Interviewer: Which target is this, and what are the two starting sequences?

Designer: The target is a GFA family protein from Alphaproteobacteria, and the binder is a nanobody. Residue numbers simply count along each chain as shown.

Target: MKTGGCLCGAVRYELTGEVHDCYHCHCSICRKCQGAVYLTYASVDRSGFHLLTGEDALSTYQTSPALKRRFCSHCGCHVFGEMGDEISVSVGTLDDGADPGGREGRERHIFWESRCGWYEPDDALDKVTEFGS

Starting binder: EVQLVESGGGLVQPGGSLRLSCAASGRTFSKLKMGWFRQAPGKGRELVASITPKGDGTYYPDSVEGRFTISRDNAKRMVYLQMNSLRAEDTAVYYCAAKDLRGVPGERDYWGQGTQVTVSS

Structure prediction before any mutation:
Amino acid sequence: MKTGGCLCGAVRYELTGEVHDCYHCHCSICRKCQGAVYLTYASVDRSGFHLLTGEDALSTYQTSPALKRRFCSHCGCHVFGEMGDEISVSVGTLDDGADPGGREGRERHIFWESRCGWYEPDDALDKVTEFGS
Amino acid sequence: EVQLVESGGGLVQPGGSLRLSCAASGRTFSKLKMGWFRQAPGKGRELVASITPKGDGTYYPDSVEGRFTISRDNAKRMVYLQMNSLRAEDTAVYYCAAKDLRGVPGERDYWGQGTQVTVSS
């Protein structure tokens, strides 16, 4: 079981489900939503994600018909995204910098074609266009 | 490869019940996240129920919560959707769908052909 939350502590969650995917997204929407070079997400089934406190502090910005992005209205921290029956946790919100899991054989950079041209990760992970089709 | 075949659709009165079945063929059924989607005429497909590979977690959108129940039998390679208190707006083609958790995020990898459910008086 893993726990996490926003910077100010108003939003807290726990993961009881298995993290089944982990990826680094370079798409322009992800970059602009967080003001970052890329964003790292861990995927769990919705049934394995539990919001413990802070429902009233969460705001929503819908970036596509399928994706709702949930962020803390007090501190601005983007905590997770909702896509149907899946939750994408912003891995930086995990307590103590915990390893999200779900990385072996799956961790990769997606939407690589939209990356910032002046910064390229120095790793051996796959770099794929779009979701890696 | 996985093949999915739905059955159990039909015509039912408002307030009635139906049970849809989905038979799966192929290896690894117990490793697939299963779901039911529906598509009304002129609309996109909508997830109405999903169940984890082991069957220990389910998800329903608000539109069907409390009325629909998904279940699975991994030994028989079956997925079921019990639909109670049916309403006219539940009229749609219902699809069984599966996702390999190693597949593309946000997509289903396998789809059945669909079964028609019609709710009318």
């Amino acid at each position: 079981m893993k726990t996490g939350g926003c910077l100010c502590g108003a939003v807290r969650y726990e993961l009881t489900g298995e993290v089944h995917d982990c990826y680094h997204c370079h798409c322009s929407i992800c970059r602009k939503c967080q003001g970052a070079v890329y964003l790292t997400y861990a995927s769990v089934d919705r049934s394995g994600f539990h919001l413990l406190t802070g429902e009233d502090a969460l705001s929503t910005y819908q970036t596509s018909p399928a994706l709702k992005r949930r962020f803390c209205s007090h501190c601005g921290c983007h905590v997770f995204g909702e896509m149907g029956d899946e939750i994408s946790v912003s891995v930086g919100t995990l307590d103590d910098g915990a390893d999200p899991g779900g990385r072996e054989g799956r961790e990769r950079h997606i939407f690589w074609e939209s990356r910032c041209g002046w910064y390229e990760p120095d790793d051996a992970l796959d770099k794929v266009t779009e979701f890696g089709s | 490869e996985v093949q999915l075949v739905e059955s159990g659709g039909g015509l039912v009165q408002p307030g009635g019940s139906l049970r849809l079945s989905c038979a799966a063929s192929g290896r690894t059924f117990s490793k697939l996240k299963m779901g039911w989607f529906r598509q009304a005429p002129g609309k996109g497909r909508e997830l109405v129920a999903s169940i984890t590979p082991k069957g220990d977690g389910t998800y329903y959108p608000d539109s069907v919560e409390g009325r629909f129940t998904i279940s699975r039998d991994n030994a028989k390679r079956m997925v079921y959707l019990q639909m109670n208190s049916l309403r006219a707006e539940d009229t749609a083609v219902y699809y069984c769908a599966a996702k390999d958790l190693r597949g593309v995020p946000g997509e289903r990898d396998y789809w059945g052909q669909g079964t028609q459910v019609t709710v009318s008086s």

The structures here, and every effect on binding described, are computed predictions, not measurements.

Interviewer: The first mutant makes two changes to the binder, lysine 33 to tyrosine and threonine 52 to arginine. What do the old residues touch?

Designer: Lys33, in CDR1, lies against the target's Asp45 and Asp85 and forms salt bridges with Asp45, Asp85 and Glu86. Thr52, in CDR2, rests on Asp45. Together the changes are predicted to be damaging, so the starting design stays the best design so far. Neither new side chain is placed with confidence. Tyrosine has no positive charge to offer three acids, which probably hurts, but the pair can't be separated.

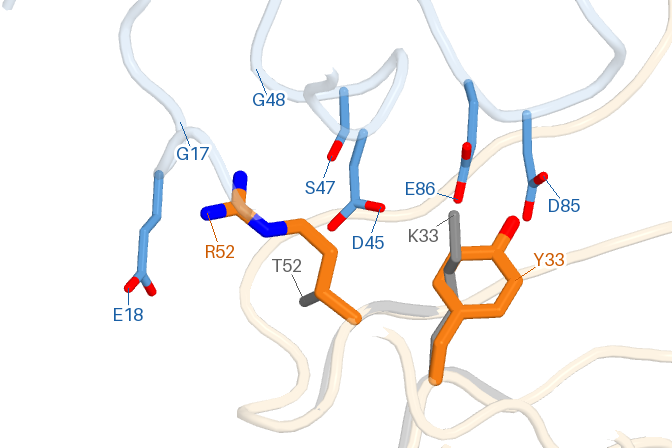
Binder changes Lys33 to tyrosine and Thr52 to arginine, laid onto the earlier pose near target Asp45, Asp85 and Glu86; old side chains are gray, new ones orange and target residues blue. Dashes in these pictures mark polar contacts in a single prediction; the text follows the consensus of the predictions, so the two can differ.

Interviewer: Next is a single change in CDR2, tyrosine 59 to lysine. What is at stake there?

Designer: Tyr59 packs against the target's Arg46 and Asp85. With lysine, predicted affinity is lower, and the change is dropped. The model can't settle where the lysine goes. A likely reason is that lysine gives up the aromatic ring and brings a positive charge close to Arg46, which is positive too.

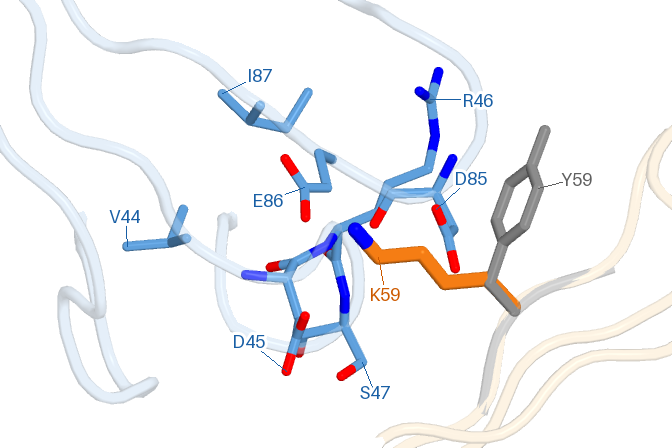
Binder Tyr59 to lysine, laid onto the earlier pose, with target residues including Arg46 and Asp85.

Interviewer: Now two changes that keep the charge: lysine 33 to arginine in CDR1 and arginine 108 to lysine in CDR3. What does each old residue do?

Designer: Lys33 holds its salt bridges to Asp45, Asp85 and Glu86, while the binder's Arg108 forms one with Asp85. The mutant is predicted to be damaging and is not kept. Neither replacement has a reliable position. Charge alone may not be enough here, since size and shape also differ, but the predictions don't say which change does the harm.

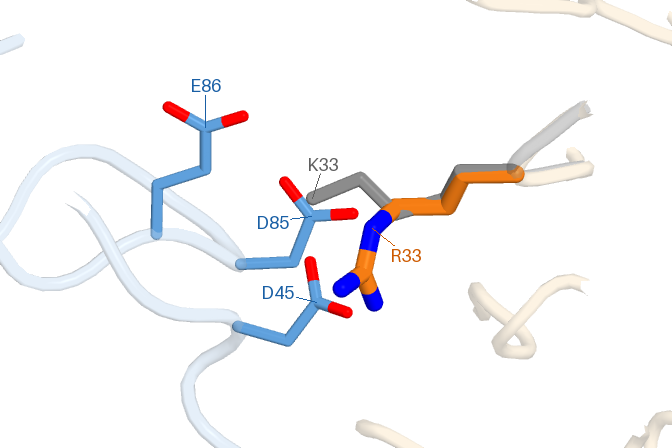
Binder Lys33 to arginine, laid onto the earlier pose, with target Asp45, Asp85 and Glu86.

Interviewer: Staying in CDR3, what about leucine 101 to tyrosine?

Designer: Leu101 packs on the target's His20, and its backbone hydrogen-bonds to the target's Arg106. The change is predicted to be strongly advantageous, and the mutant becomes the best design so far. Tyr101 keeps both contacts, adds packing and a hydrogen bond to Asp45, and the backbone of neighboring Arg102 now bonds to the target's Arg106. Tyrosine probably suits the spot because it joins an aromatic ring to a polar hydroxyl.

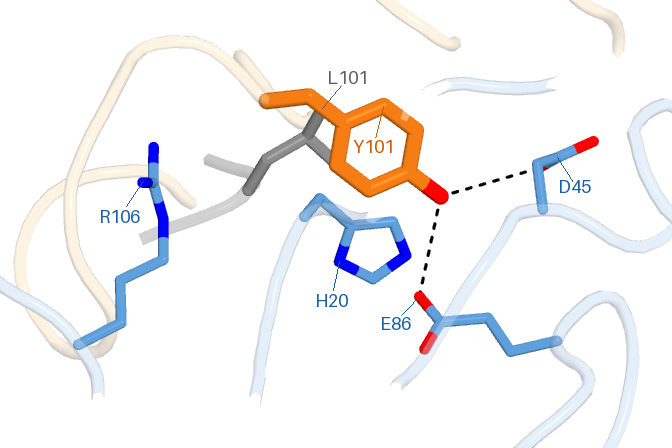
Binder Leu101 to tyrosine, with target His20, Asp45, Glu86 and Arg106.

Interviewer: With Tyr101 in place, position 59 comes up again, this time as tyrosine 59 to asparagine. What does the tyrosine touch now?

Designer: It packs on Arg46, Gly84 and Asp85 of the target. Predicted affinity is much lower with asparagine, so Tyr59 stays. The asparagine has no trustworthy placement. It is polar but small and has no ring, so it probably can't cover the surface that tyrosine covers.

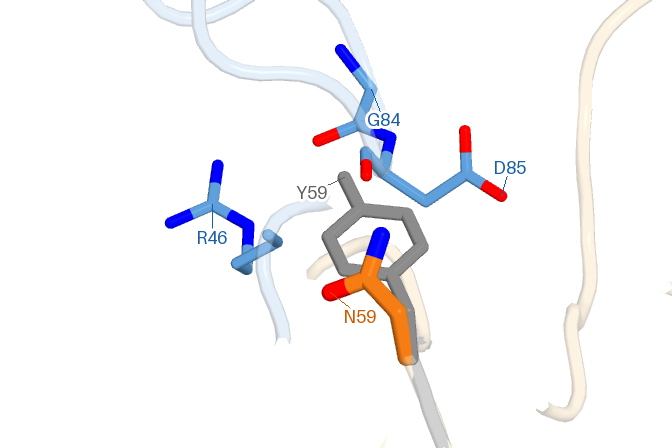
Binder Tyr59 to asparagine, laid onto the earlier pose, with target Arg46, Gly84 and Asp85.

Interviewer: And the new tyrosine itself? This mutant changes tyrosine 101 to glutamate.

Designer: Tyr101 packs on His20 and Asp45, hydrogen-bonds to Asp45, and bonds through its backbone to the target's Arg106. Replacing it is predicted to be severely damaging, and the change is rejected. Glu101 keeps only a marginal contact with Arg106. Arg102 loses its backbone bond to that same residue, and Tyr59 no longer reaches Gly84. Lys33 picks up contacts with Asp45 and Asp85, but they don't rescue the design. A negative side chain near Asp45 is probably repelled.

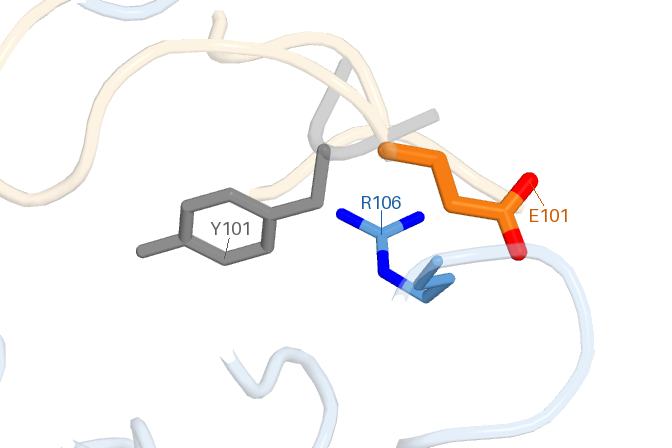
Binder Tyr101 to glutamate, with the old binder laid onto the new pose and target Arg106 shown.

Interviewer: Here two CDR2 changes come together, serine 50 to valine and tyrosine 59 to asparagine. What does serine 50 contribute?

Designer: Ser50 packs on the target's Asp85 and hydrogen-bonds to it; Tyr59 covers Arg46, Gly84 and Asp85. The double mutant has much lower predicted affinity and is set aside. Both new side chains are left without a dependable position. Asparagine 59 does similar harm alone, so valine's share is unclear, though it can't replace serine's hydrogen bond.

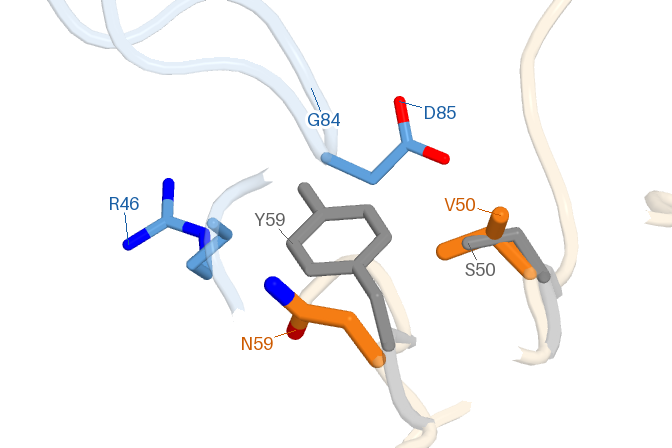
Binder Ser50 to valine and Tyr59 to asparagine, laid onto the earlier pose, with target Arg46, Gly84 and Asp85.

Interviewer: Back to CDR1, with lysine 33 to valine on its own. What would that remove?

Designer: It would remove the salt bridges to the target's Asp45, Asp85 and Glu86. The change is predicted to be highly damaging, and Lys33 remains. Valine's pose is uncertain. The simplest inference is that an uncharged, greasy side chain leaves three acids without a partner.

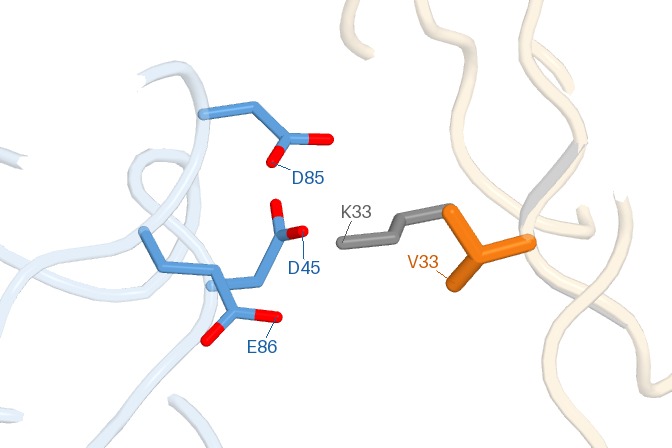
Binder Lys33 to valine, laid onto the earlier pose, with target Asp45, Asp85 and Glu86.

Interviewer: The next change is mild on paper: arginine 102 to lysine, in CDR3. What does the arginine do?

Designer: Its backbone hydrogen-bonds to the target's Arg106. The change is predicted to be advantageous, and this mutant is now the best design so far. Lys102 makes the same backbone bond, so the listed contacts don't explain the gain.

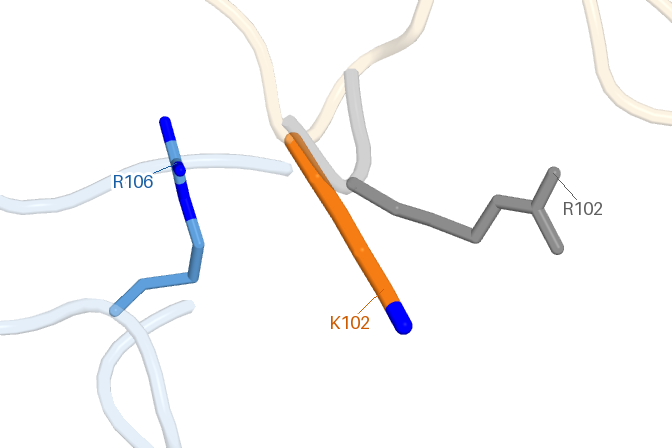
Binder Arg102 to lysine, with the old binder laid onto the new pose and target Arg106 shown.

Interviewer: Two changes again, tyrosine 59 to tryptophan and tyrosine 101 to aspartate. What do they put at risk?

Designer: Tyr59 packs on Arg46, Gly84 and Asp85, and Tyr101 packs on His20 and Asp45 with a hydrogen bond to Asp45. Predicted affinity drops sharply, and neither change is carried forward. Trp59 keeps only Arg46, and Asp101 has just a backbone bond to the target's Arg106. Lys33 gains a salt bridge with Glu86, but the backbone bonds from the binder's Lys102 to Arg106 and Gly106 to Glu86 disappear. An acid facing Asp45 is a plausible culprit, though this mutant alone can't clear the tryptophan.

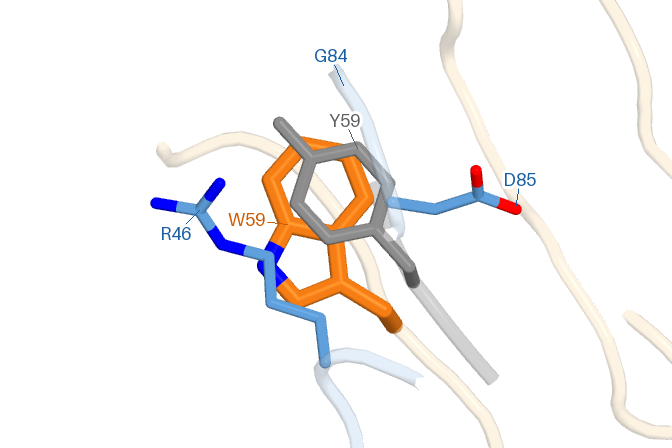
Binder Tyr59 to tryptophan, from the mutant that also carries Tyr101 to aspartate, with target Arg46, Gly84 and Asp85.

Interviewer: Another CDR3 pair: lysine 99 to arginine and arginine 108 to phenylalanine. What do the old residues reach?

Designer: Lys99 only grazes the target's His20 and Glu86, while the binder's Arg108 has its salt bridge with Asp85. Together the changes are predicted to be advantageous, and both are kept in the new best design so far. Arg99 now packs on Glu86 and forms a salt bridge with it, as does Lys33. Phe108 has only a slight contact with Asp85, Ser50 loses its packing there, and Gly106 of the binder loses its backbone bond to Glu86. The new charge pairing at Glu86 may outweigh the losses, but the two changes aren't tested apart.

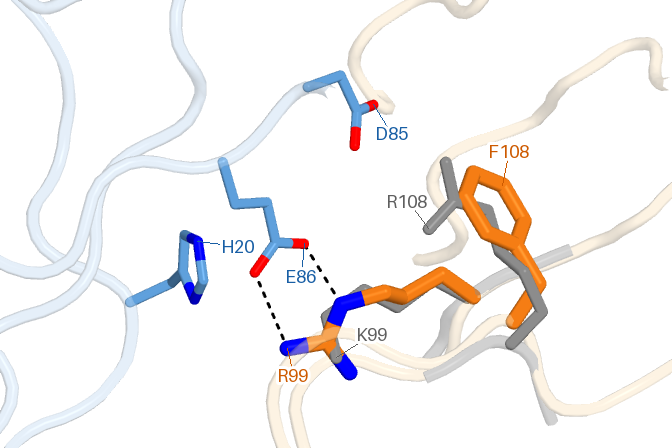
Binder Lys99 to arginine and Arg108 to phenylalanine, with target His20, Asp85 and Glu86.

Interviewer: Does the improved background alter the picture for tyrosine 101 to glutamate?

Designer: Tyr101 still packs on His20 and Asp45, hydrogen-bonds to Asp45 and uses its backbone to hold the target's Arg106. Glutamate is again predicted to be very damaging, so Tyr101 stays. This time its position can't be modelled with confidence at all. Repulsion from Asp45 remains the likeliest reason.

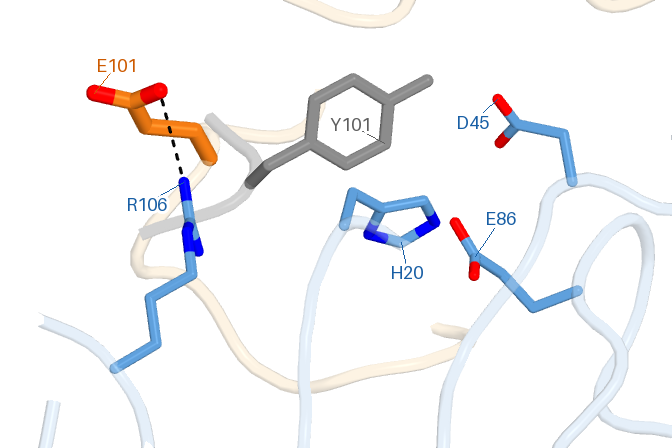
Binder Tyr101 to glutamate, with target His20, Asp45, Glu86 and Arg106.

Interviewer: Tyrosine 59 to tryptophan now appears alone. What does it have to match?

Designer: It has to match tyrosine's packing on Arg46, Gly84 and Asp85. The change is predicted to be tolerated, with affinity about level, so the best design so far keeps its tyrosine. Trp59 packs on Arg46 and Asp85 but not Gly84. A large aromatic ring of either kind seems to serve here.

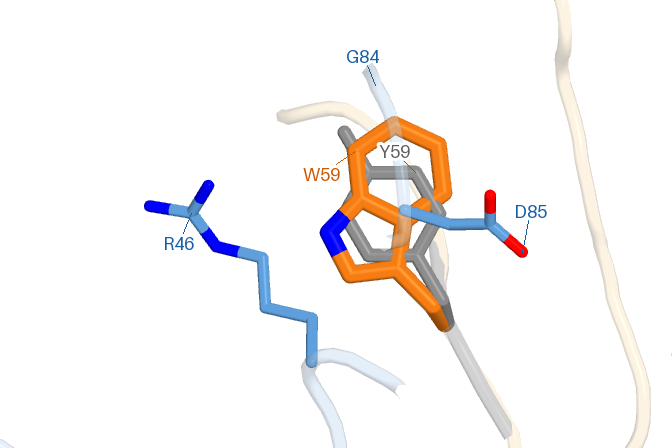
Binder Tyr59 to tryptophan, with target Arg46, Gly84 and Asp85.

Interviewer: What about lysine 102 to glutamine?

Designer: Lys102 packs on the target's Arg106 and bonds to it through its backbone. Predicted affinity barely moves, and the change isn't adopted. Gln102 keeps the packing but loses the backbone bond. A positive charge is probably not essential beside Arg106, which is itself positive.

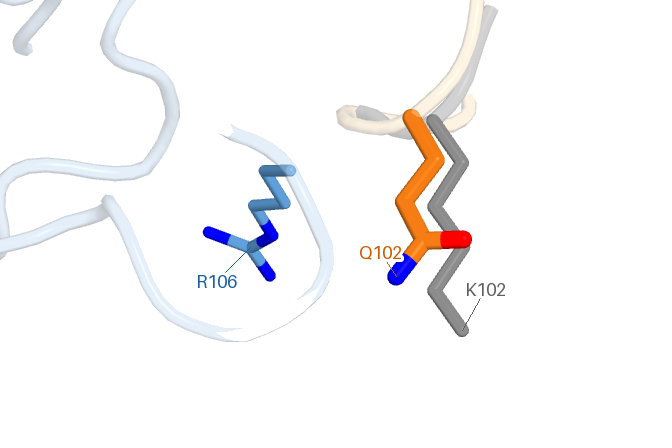
Binder Lys102 to glutamine, with target Arg106.

Interviewer: And proline 105 to tyrosine, further along CDR3?

Designer: Pro105 packs on the target's Tyr23 and Phe131. Predicted affinity is lower with tyrosine, so proline stays. Yet Tyr105 touches more: Asp21, Tyr23, Arg106, Arg108, Ile110 and Phe131, with hydrogen bonds to Arg108 and the backbone of Arg106. Meanwhile the binder's Arg99 loses its packing on Glu86, and Val104 loses Phe131. Those losses may cost more than the new contacts bring.

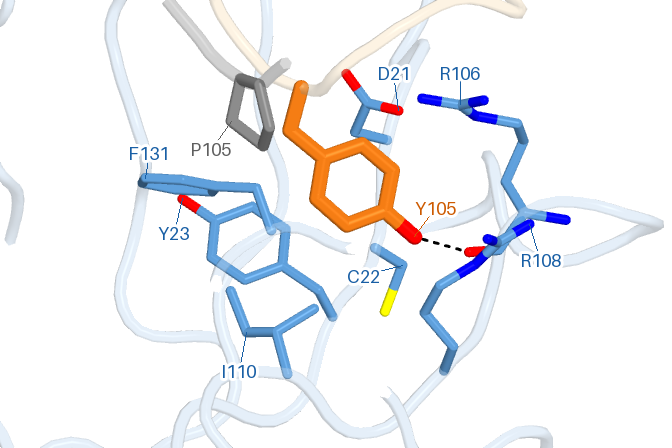
Binder Pro105 to tyrosine, with target residues including Tyr23, Arg106, Arg108 and Phe131.

Interviewer: Which design comes out on top?

Designer: The one with leucine 101 to tyrosine, arginine 102 to lysine, lysine 99 to arginine and arginine 108 to phenylalanine. Its predicted affinity is far higher than the starting design's.

Final binder: EVQLVESGGGLVQPGGSLRLSCAASGRTFSKLKMGWFRQAPGKGRELVASITPKGDGTYYPDSVEGRFTISRDNAKRMVYLQMNSLRAEDTAVYYCAARDYKGVPGEFDYWGQGTQVTVSS

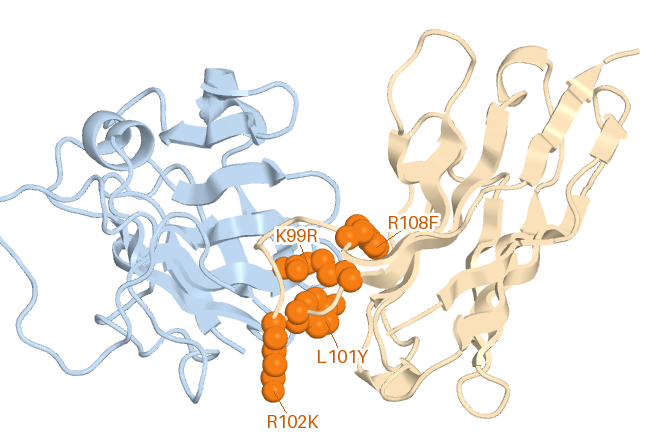
The whole final complex, with the target pale blue, the binder pale orange and the changed side chains as orange spheres.

Interviewer: So what does this target want from a binder?

Designer: The predictions favor positive charge facing its acidic patch of Asp45, Asp85 and Glu86. Lysine is the best residue tried at 33: valine does great harm alone, while tyrosine and arginine fail only in company with other changes. Arginine at 99 looks useful against Glu86, though it arrives together with phenylalanine 108, so the credit is shared.

Position 101 favors tyrosine, which meets both His20 and Asp45. Leucine is much weaker there, and acids are best avoided. Position 59 calls for a broad aromatic, tyrosine or tryptophan, to cover Arg46 and Asp85; lysine and asparagine both fall short. Position 102 is more forgiving, with lysine and glutamine about equal and lysine ahead of arginine.

Keep proline at 105, beside Tyr23 and Phe131. Tyrosine there is a reminder that more contacts don't guarantee a better prediction. Serine 50 is worth keeping for its hydrogen bond to Asp85, but its own weight is never isolated.